# Minibinder mutations against a DUF4428 domain-containing protein

The target is a DUF4428 domain-containing protein from Bacillaceae.

Target sequence: MGFFSLKAICAICDRKVGLNRFRIADKKWICPGCFSKAGGLKEIVKSGKPIQKMSVEDIQALIAQKENSN

Starting binder: SNAKAKAEAAAAKGGLKKDEILDLINDIIKDMVDHGNKLSPKKQAKVTKITNDMIGETHDLVMAGKPDKALKVAIKSIDEAMAQ

Predicted structure:
């Protein structure tokens, strides 16, 4: 029951994340802050890959792209 | 929620572009997250499942060229989340 475990670690920032989290590839999670830094659904759609199939590296690339854009 | 009302008003006005729809869905996701943060763990888990399912479904609809349908899904999903 890893989806609803009370304890999760954000795969991007390594901080503890509560139940309010987003599923990515390899049964990993990201926190709402890192989801927002990546640009949310808008940037995920533009990447052409569903978030559930995105690796840590994919998310990190979106964050880097978003920060360089503004 | 404010994001739902904004999305409904924009949809009623018509002429929404894909990027505008995606911005509205991002606003809806933020409101669902904010609502989930106020709930007991059991209800928060339900909102989290609703939110993650909606993100997958809306992504697929937008990639299939159906962004208007994706927005309707997002509006339905925040209604479900707010009922928790």
């Amino acid at each position: 029951m890893g989806f609803f475990s009370l304890k999760a670690i954000c795969a991007i920032c390594d901080r503890k994340v509560g139940l309010n989290r987003f599923r990515i590839a390899d049964k990993k999670w990201i926190c709402p802050g890192c989801f927002s830094k990546a640009g949310g659904l808008k940037e995920i759609v533009k990447s052409g890959k569903p978030i559930q199939k995105m690796s840590v590296e994919d998310i990190q690339a979106l964050i880097a792209q978003k920060e360089n854009s503004n | 929620s404010n994001a739902k009302a904004k999305a409904e008003a924009a949809a009623a006005k018509g002429g929404l572009k894909k990027d505008e729809i995606l911005d509205l869905i991002n606003d809806i996701i933020k409101d669902m997250v904010d609502h989930g943060n106020k709930l007991s763990p059991k209800k928060q888990a339900k909102v989290t499942k609703i939110t993650n399912d909606m993100i997958g479904e809306t992504h697929d609809l937008v990639m299939a060229g159906k962004p208007d349908k994706a927005l309707k899904v997002a509006i339905k999903s925040i209604d479900e989340a707010m009922a928790q």

Every structure and outcome here reflects how a prediction model sees the interface, and none comes from an experiment.

## Step 1: His59Arg

His59, on binder helix 3, rests against target Ile44, Val45 and Pro50. With arginine here, the design underperforms the starting baseline in silico. Arg59 hydrogen-bonds to the target's Gly48 backbone but leaves Ile44, and binder Asp19 loses its salt bridge to target Lys46. A flexible, charged side chain probably suits this nonpolar patch less than a ring does.

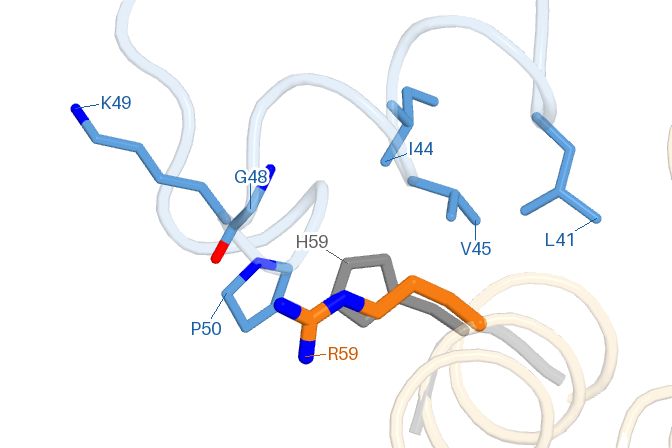
His59Arg near target Ile44, Val45, Gly48 and Pro50, with the old side chain gray, the new one orange and target residues blue. These views use one predicted model apiece and draw its polar contacts as dashes; the text counts only contacts that most of the models share.

## Step 2: Ala45Thr

Ala45 on binder helix 3 touches target Phe4. Threonine makes little predicted difference and is not kept. It meets the same ring, apparently adding nothing useful.

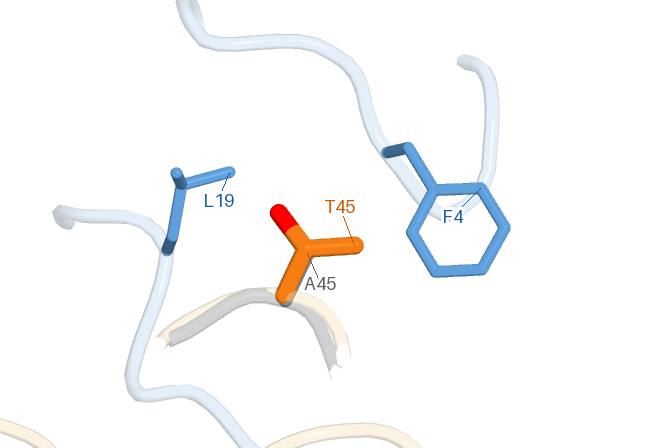
Ala45Thr beside target Phe4 and Leu19.

## Step 3: Asp19Gln, Asp23Ser, Ala45Ile, Thr48Asn

On binder helix 2, Asp19 and Asp23 form salt bridges with target Lys46 and Lys42, respectively. On helix 3, Ala45 touches target Phe4 and Thr48 hydrogen-bonds to the target's Leu19 backbone. Together, the mutations are expected to hurt badly.

Both salt bridges go, although Ser23 hydrogen-bonds to Lys42. Ile45 shifts to Leu19, and Asn48 adds a bond to the target's Arg21 backbone. Lost charge pairing may outweigh these gains, but no mutation is isolated.

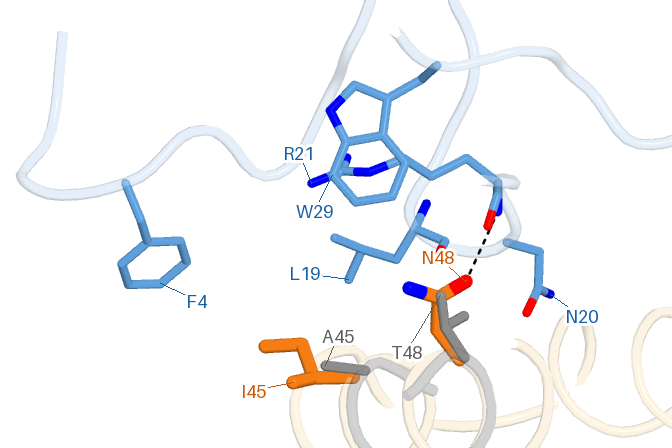
Thr48Asn and Ala45Ile near target Phe4, Leu19 and Arg21.

## Step 4: Asn26Ser, Val33Asn, Thr58His, His59Ile

On binder helix 2, Asn26 hydrogen-bonds to the backbone of target Gly39 and Leu41, while Val33 lies against target Asn20, Phe22 and Pro32. Binder Thr58 grazes Leu41, and His59 covers the nonpolar patch. This variant underperforms by a wide margin in silico.

His58 reaches Leu41, but Ser26 loses the backbone bonds, Asn33 retains only Asn20, and Ile59 retains only target Pro50. The damage may come from several sites.

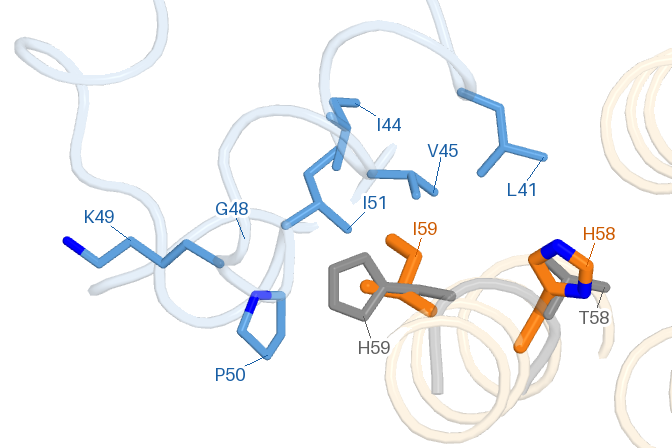
His59Ile and Thr58His facing target Leu41, Ile44, Val45 and Pro50.

## Step 5: Asn52His

Asn52 on binder helix 3 touches target Phe3 and hydrogen-bonds to the backbone of target Arg21 and Arg23. Histidine is expected to hurt. It keeps the Arg21 bond and meets target Phe22, but gives up Arg23 and Phe3. Asparagine's amide, both donor and acceptor, likely matches this stretch of backbone better.

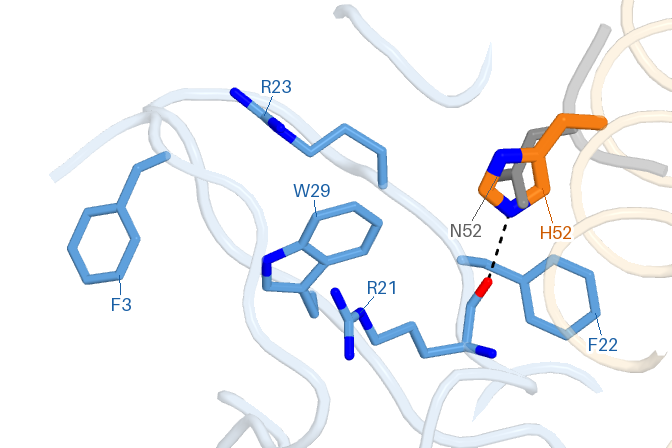
Asn52His with target Phe3, Arg21, Phe22 and Arg23.

## Step 6: Val62Ala

Val62 on binder helix 3 sits against target Val45. Alanine comes out about level in silico, so the baseline stays. Ala62 still reaches Val45 and binder Met63 joins it, perhaps offsetting the lost bulk.

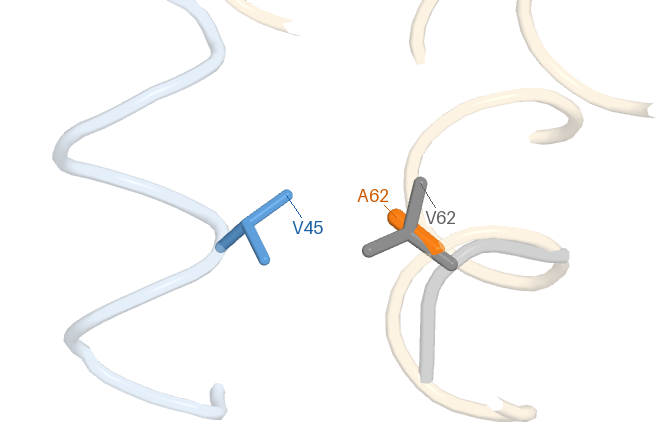
Val62Ala opposite target Val45.

## Step 7: Val62Asp

The same binder valine, next to target Val45, now becomes aspartate. The design underperforms heavily in silico. Asp62 remains against Val45, so the likely cost is a charge partly shielded from water by a nonpolar neighbor. Target Leu41 also trades contact with binder Leu22 for Asn26 and Ile29.

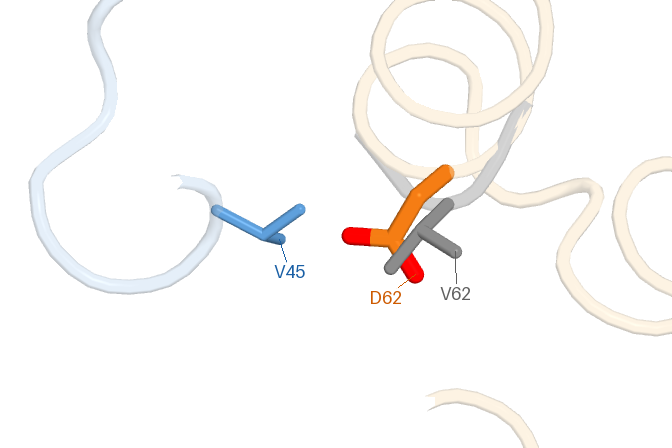
Val62Asp beside target Val45.

## Step 8: Asp19Ser, Thr51Ile, Ile55Thr, Gly56Thr

Binder Asp19 pairs with target Lys46. On binder helix 3, Ile55 nestles against target Phe22 and Phe35, while Thr51 and Gly56 only skim target Phe22 and Gln52, respectively. The combination is expected to hurt substantially.

Ile51 gains contact with Phe22 and Thr56 hydrogen-bonds to Gln52, but the salt bridge disappears and Thr55 hardly reaches the target. Losing isoleucine's cover over the aromatic rings is one plausible cause.

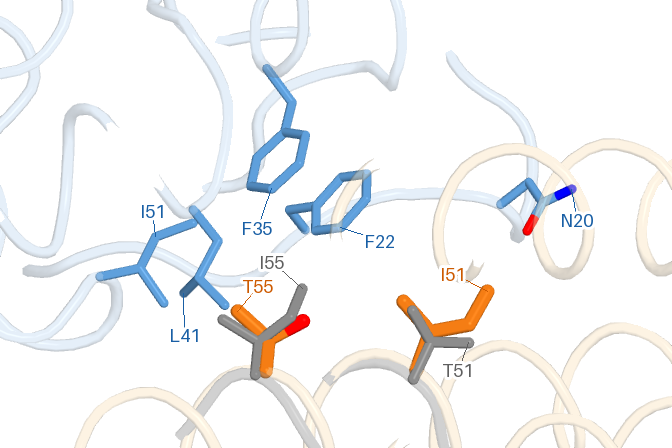
Ile55Thr and Thr51Ile near target Phe22, Phe35 and Leu41.

## Step 9: Asn26His, Asn37Ser, Val62Ile, Met63Phe

Binder Asn26 bonds to the target backbone, and Asn37, also on helix 2, to target Asn20. Binder Val62 contacts target Val45, while Met63 brushes Val45 and Gly48. In silico, this set greatly underperforms the baseline.

Phe63 spreads over target Gly48, Lys49 and Pro50, but His26 and Ser37 lose their hydrogen bonds and Ile62 scarcely meets Val45. The added nonpolar contact seemingly cannot make up for these losses.

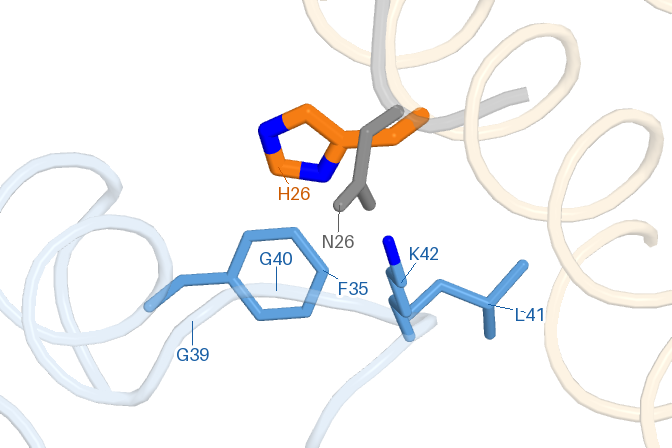
Asn26His near target Phe35, Gly39, Gly40 and Leu41.

## Step 10: Val33Ile

Binder Val33 fits among target Asn20, Phe22 and Pro32, with its backbone bonded to Asn20. The larger isoleucine is expected to hurt. It keeps the same partners, and only the distant salt bridge from binder Asp19 to target Lys46 is lost. The local contacts do not explain the result.

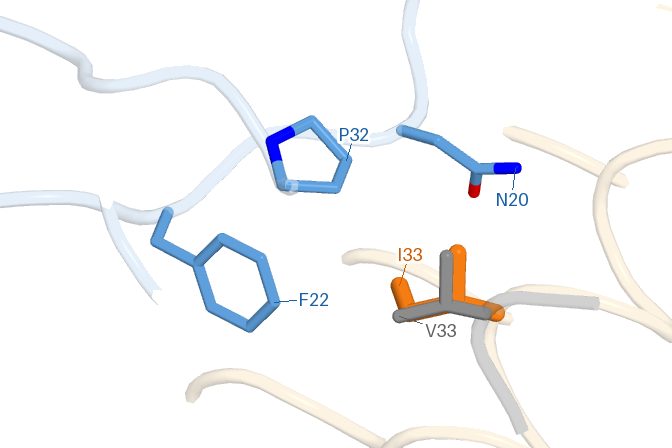
Val33Ile among target Asn20, Phe22 and Pro32.

## Step 11: His59Phe

Binder His59 lies over target Ile44, Val45 and Pro50. With phenylalanine, the design outperforms the baseline in silico and replaces it. Phe59 keeps those partners and extends to target Gly48 and Lys49. A larger, nonpolar ring probably covers this junction of helix and loop better. Binder Asp19 again loses its bridge to target Lys46, suggesting that pair is dispensable.

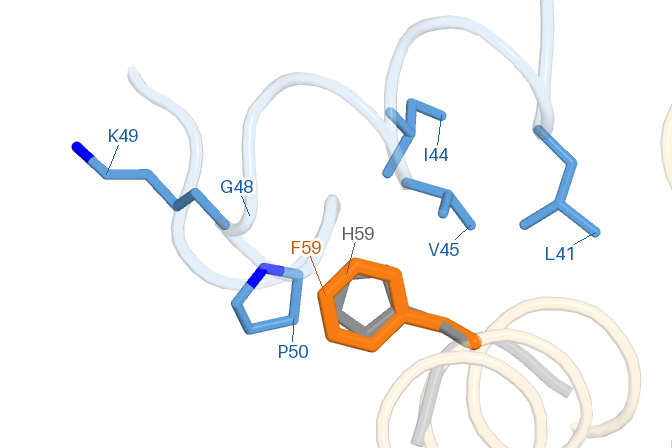
His59Phe against target Ile44, Val45, Gly48, Lys49 and Pro50.

## Step 12: Asp23Thr, Asn26His, Ile55Val, Val62Arg

Binder Asp23 pairs with target Lys42, and Asn26 bonds to the neighboring target backbone. Binder Ile55 contacts target Phe22 and Phe35, and Val62 meets target Val45. These mutations are expected to hurt severely. The binder cannot be placed reliably, so its new contacts are unknown. A charge at position 62 may contribute, as aspartate there suggests.

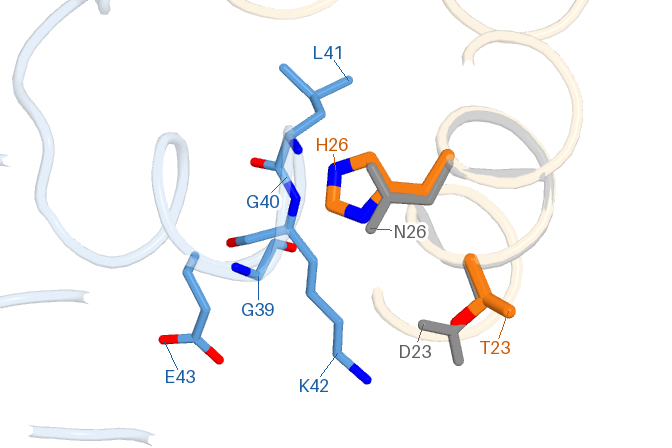
Asn26His and Asp23Thr, overlaid on the earlier design's pose, near target Gly39, Leu41 and Lys42.

## Step 13: Asp23Tyr, Asn26Arg, Ile29Val, Thr48Glu

Binder Asp23 and Asn26 hold the target's Gly39 to Lys42 segment. Ile29, on binder helix 2, leans on target Phe22 and Phe35, and Thr48 bonds to target Leu19. The variant underperforms sharply in silico, with a placement too uncertain for reading contacts. Removing an acid and adding arginine near Lys42 could be electrostatically unfavorable.

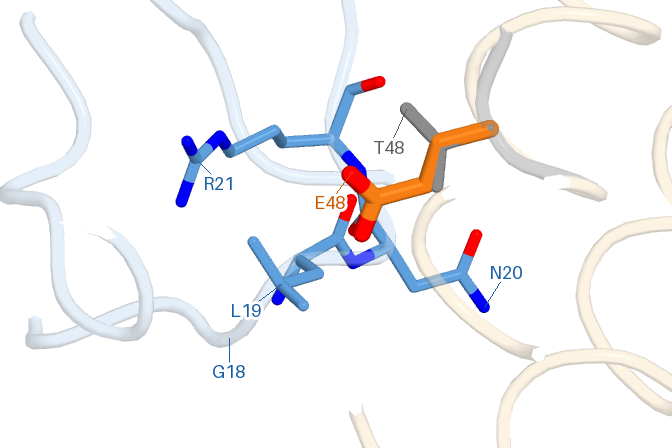
Thr48Glu, overlaid on the earlier design's pose, near target Leu19, Asn20 and Arg21.

## Step 14: Gly36Ser

Gly36 on binder helix 2 makes only glancing contact with target Asn20. Serine is expected neither to help nor to hurt, and the baseline stands. Ser36 hydrogen-bonds to Asn20 while binder Val33 loses its packing there, so the changes may cancel.

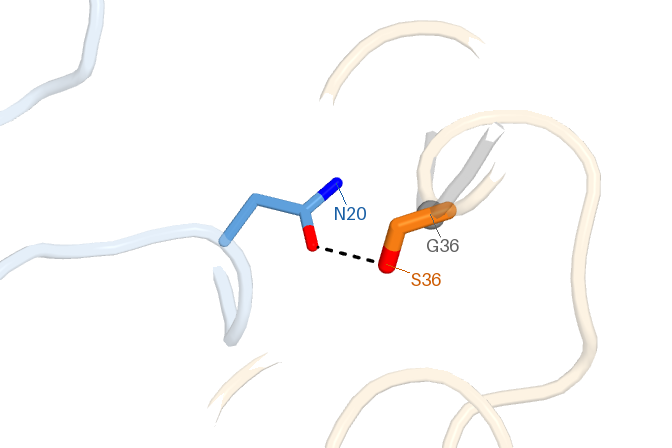
Gly36Ser next to target Asn20.

## Step 15: Leu22Met, Asp23Glu, Val33Thr, Phe59Tyr

Leu22 on binder helix 2 touches target Leu41, Lys42 and Val45, and Asp23 pairs with Lys42. Binder Val33 meets target Asn20, Phe22 and Pro32, while Phe59 covers the patch around target Pro50. The set underperforms in silico.

Glu23 preserves the salt bridge, and Tyr59 bonds to the backbone of target Gly48 and Lys49. However, Met22 loses Leu41 and Thr33 loses Phe22, so poorer nonpolar packing may be responsible.

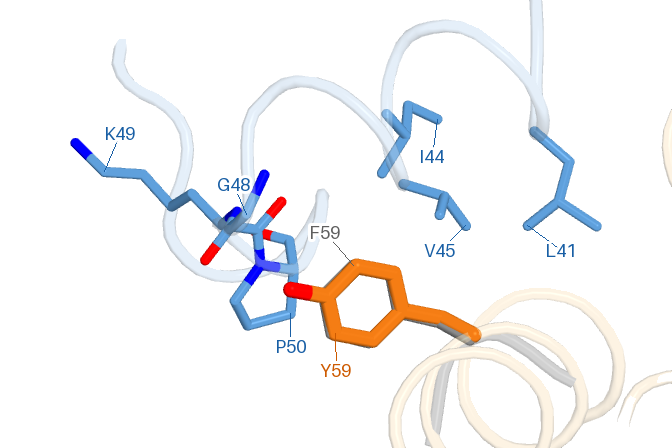
Phe59Tyr with target Ile44, Val45, Gly48, Lys49 and Pro50.

## Step 16: Asn26Asp, Gly36Ser, Ala45Ile, Met63Gln

Binder Asn26 bonds to the backbone of target Gly39 and Leu41. The other binder residues make only light contact in this baseline: Gly36 with target Asn20, Ala45 with target Leu19, and Met63 with target Val45 and Gly48. The combination is expected to help and becomes the baseline.

Asp26 bonds to the backbone of target Leu41 and Lys42, at the start of a helix, where free NH groups typically welcome a negative charge. Ile45 spans target Phe4 and Leu19, while Gln63 stays peripheral. Binder Ser36 and Thr48 hydrogen-bond to Asn20, which Val33 releases. Helix capping and fuller nonpolar contact are plausible reasons, but neither is isolated. Gly36Ser alone is neutral, and Ile45 also appears in the unfavorable set of step 3.

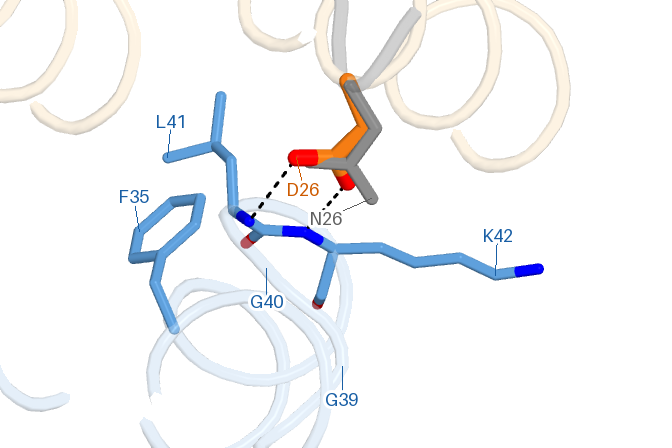
Asn26Asp beside target Gly39, Gly40, Leu41 and Lys42.

## The resulting design

The best design carries His59Phe, Asn26Asp, Gly36Ser, Ala45Ile and Met63Gln. It far outperforms the start in silico, and its interface is confidently predicted.

Final binder: SNAKAKAEAAAAKGGLKKDEILDLIDDIIKDMVDHSNKLSPKKQIKVTKITNDMIGETFDLVQAGKPDKALKVAIKSIDEAMAQ

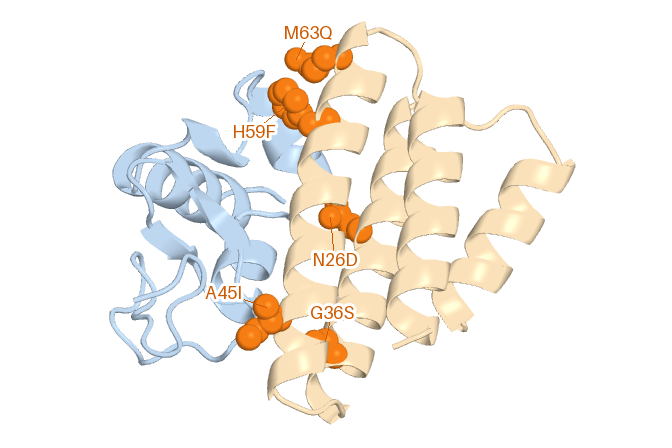
The whole final complex, with the target pale blue, the binder pale orange and side chains that differ from the start as orange spheres.

## What this target wants

The predictions favor nonpolar contact along binder helices 2 and 3. The clearest preference is phenylalanine at 59, over target Ile44, Val45 and Pro50. Binder Leu22 and Ile25 cover target Leu41, and Ile29 and Ile55 cover target Phe22 and Phe35, though none is tested alone. Binder position 33 prefers valine to isoleucine, and 62 accepts valine or alanine.

Around this core, the favored side chains are short and polar, often reaching target backbone: binder Asn52, Thr48 and aspartate or asparagine at 26. The best design also keeps an acid at 23 opposite target Lys42, offers Ser36 and Asn37 to target Asn20, and sets Ile45 against target Phe4 and Leu19.

The predictions disfavor arginine at binder position 59, histidine at 52 and especially aspartate at 62. Combined mutations also warn, less directly, against shrinking Ile29 or Ile55 and against serine, histidine or arginine at 26. An added hydrogen bond is not expected to help reliably when existing packing is lost with it.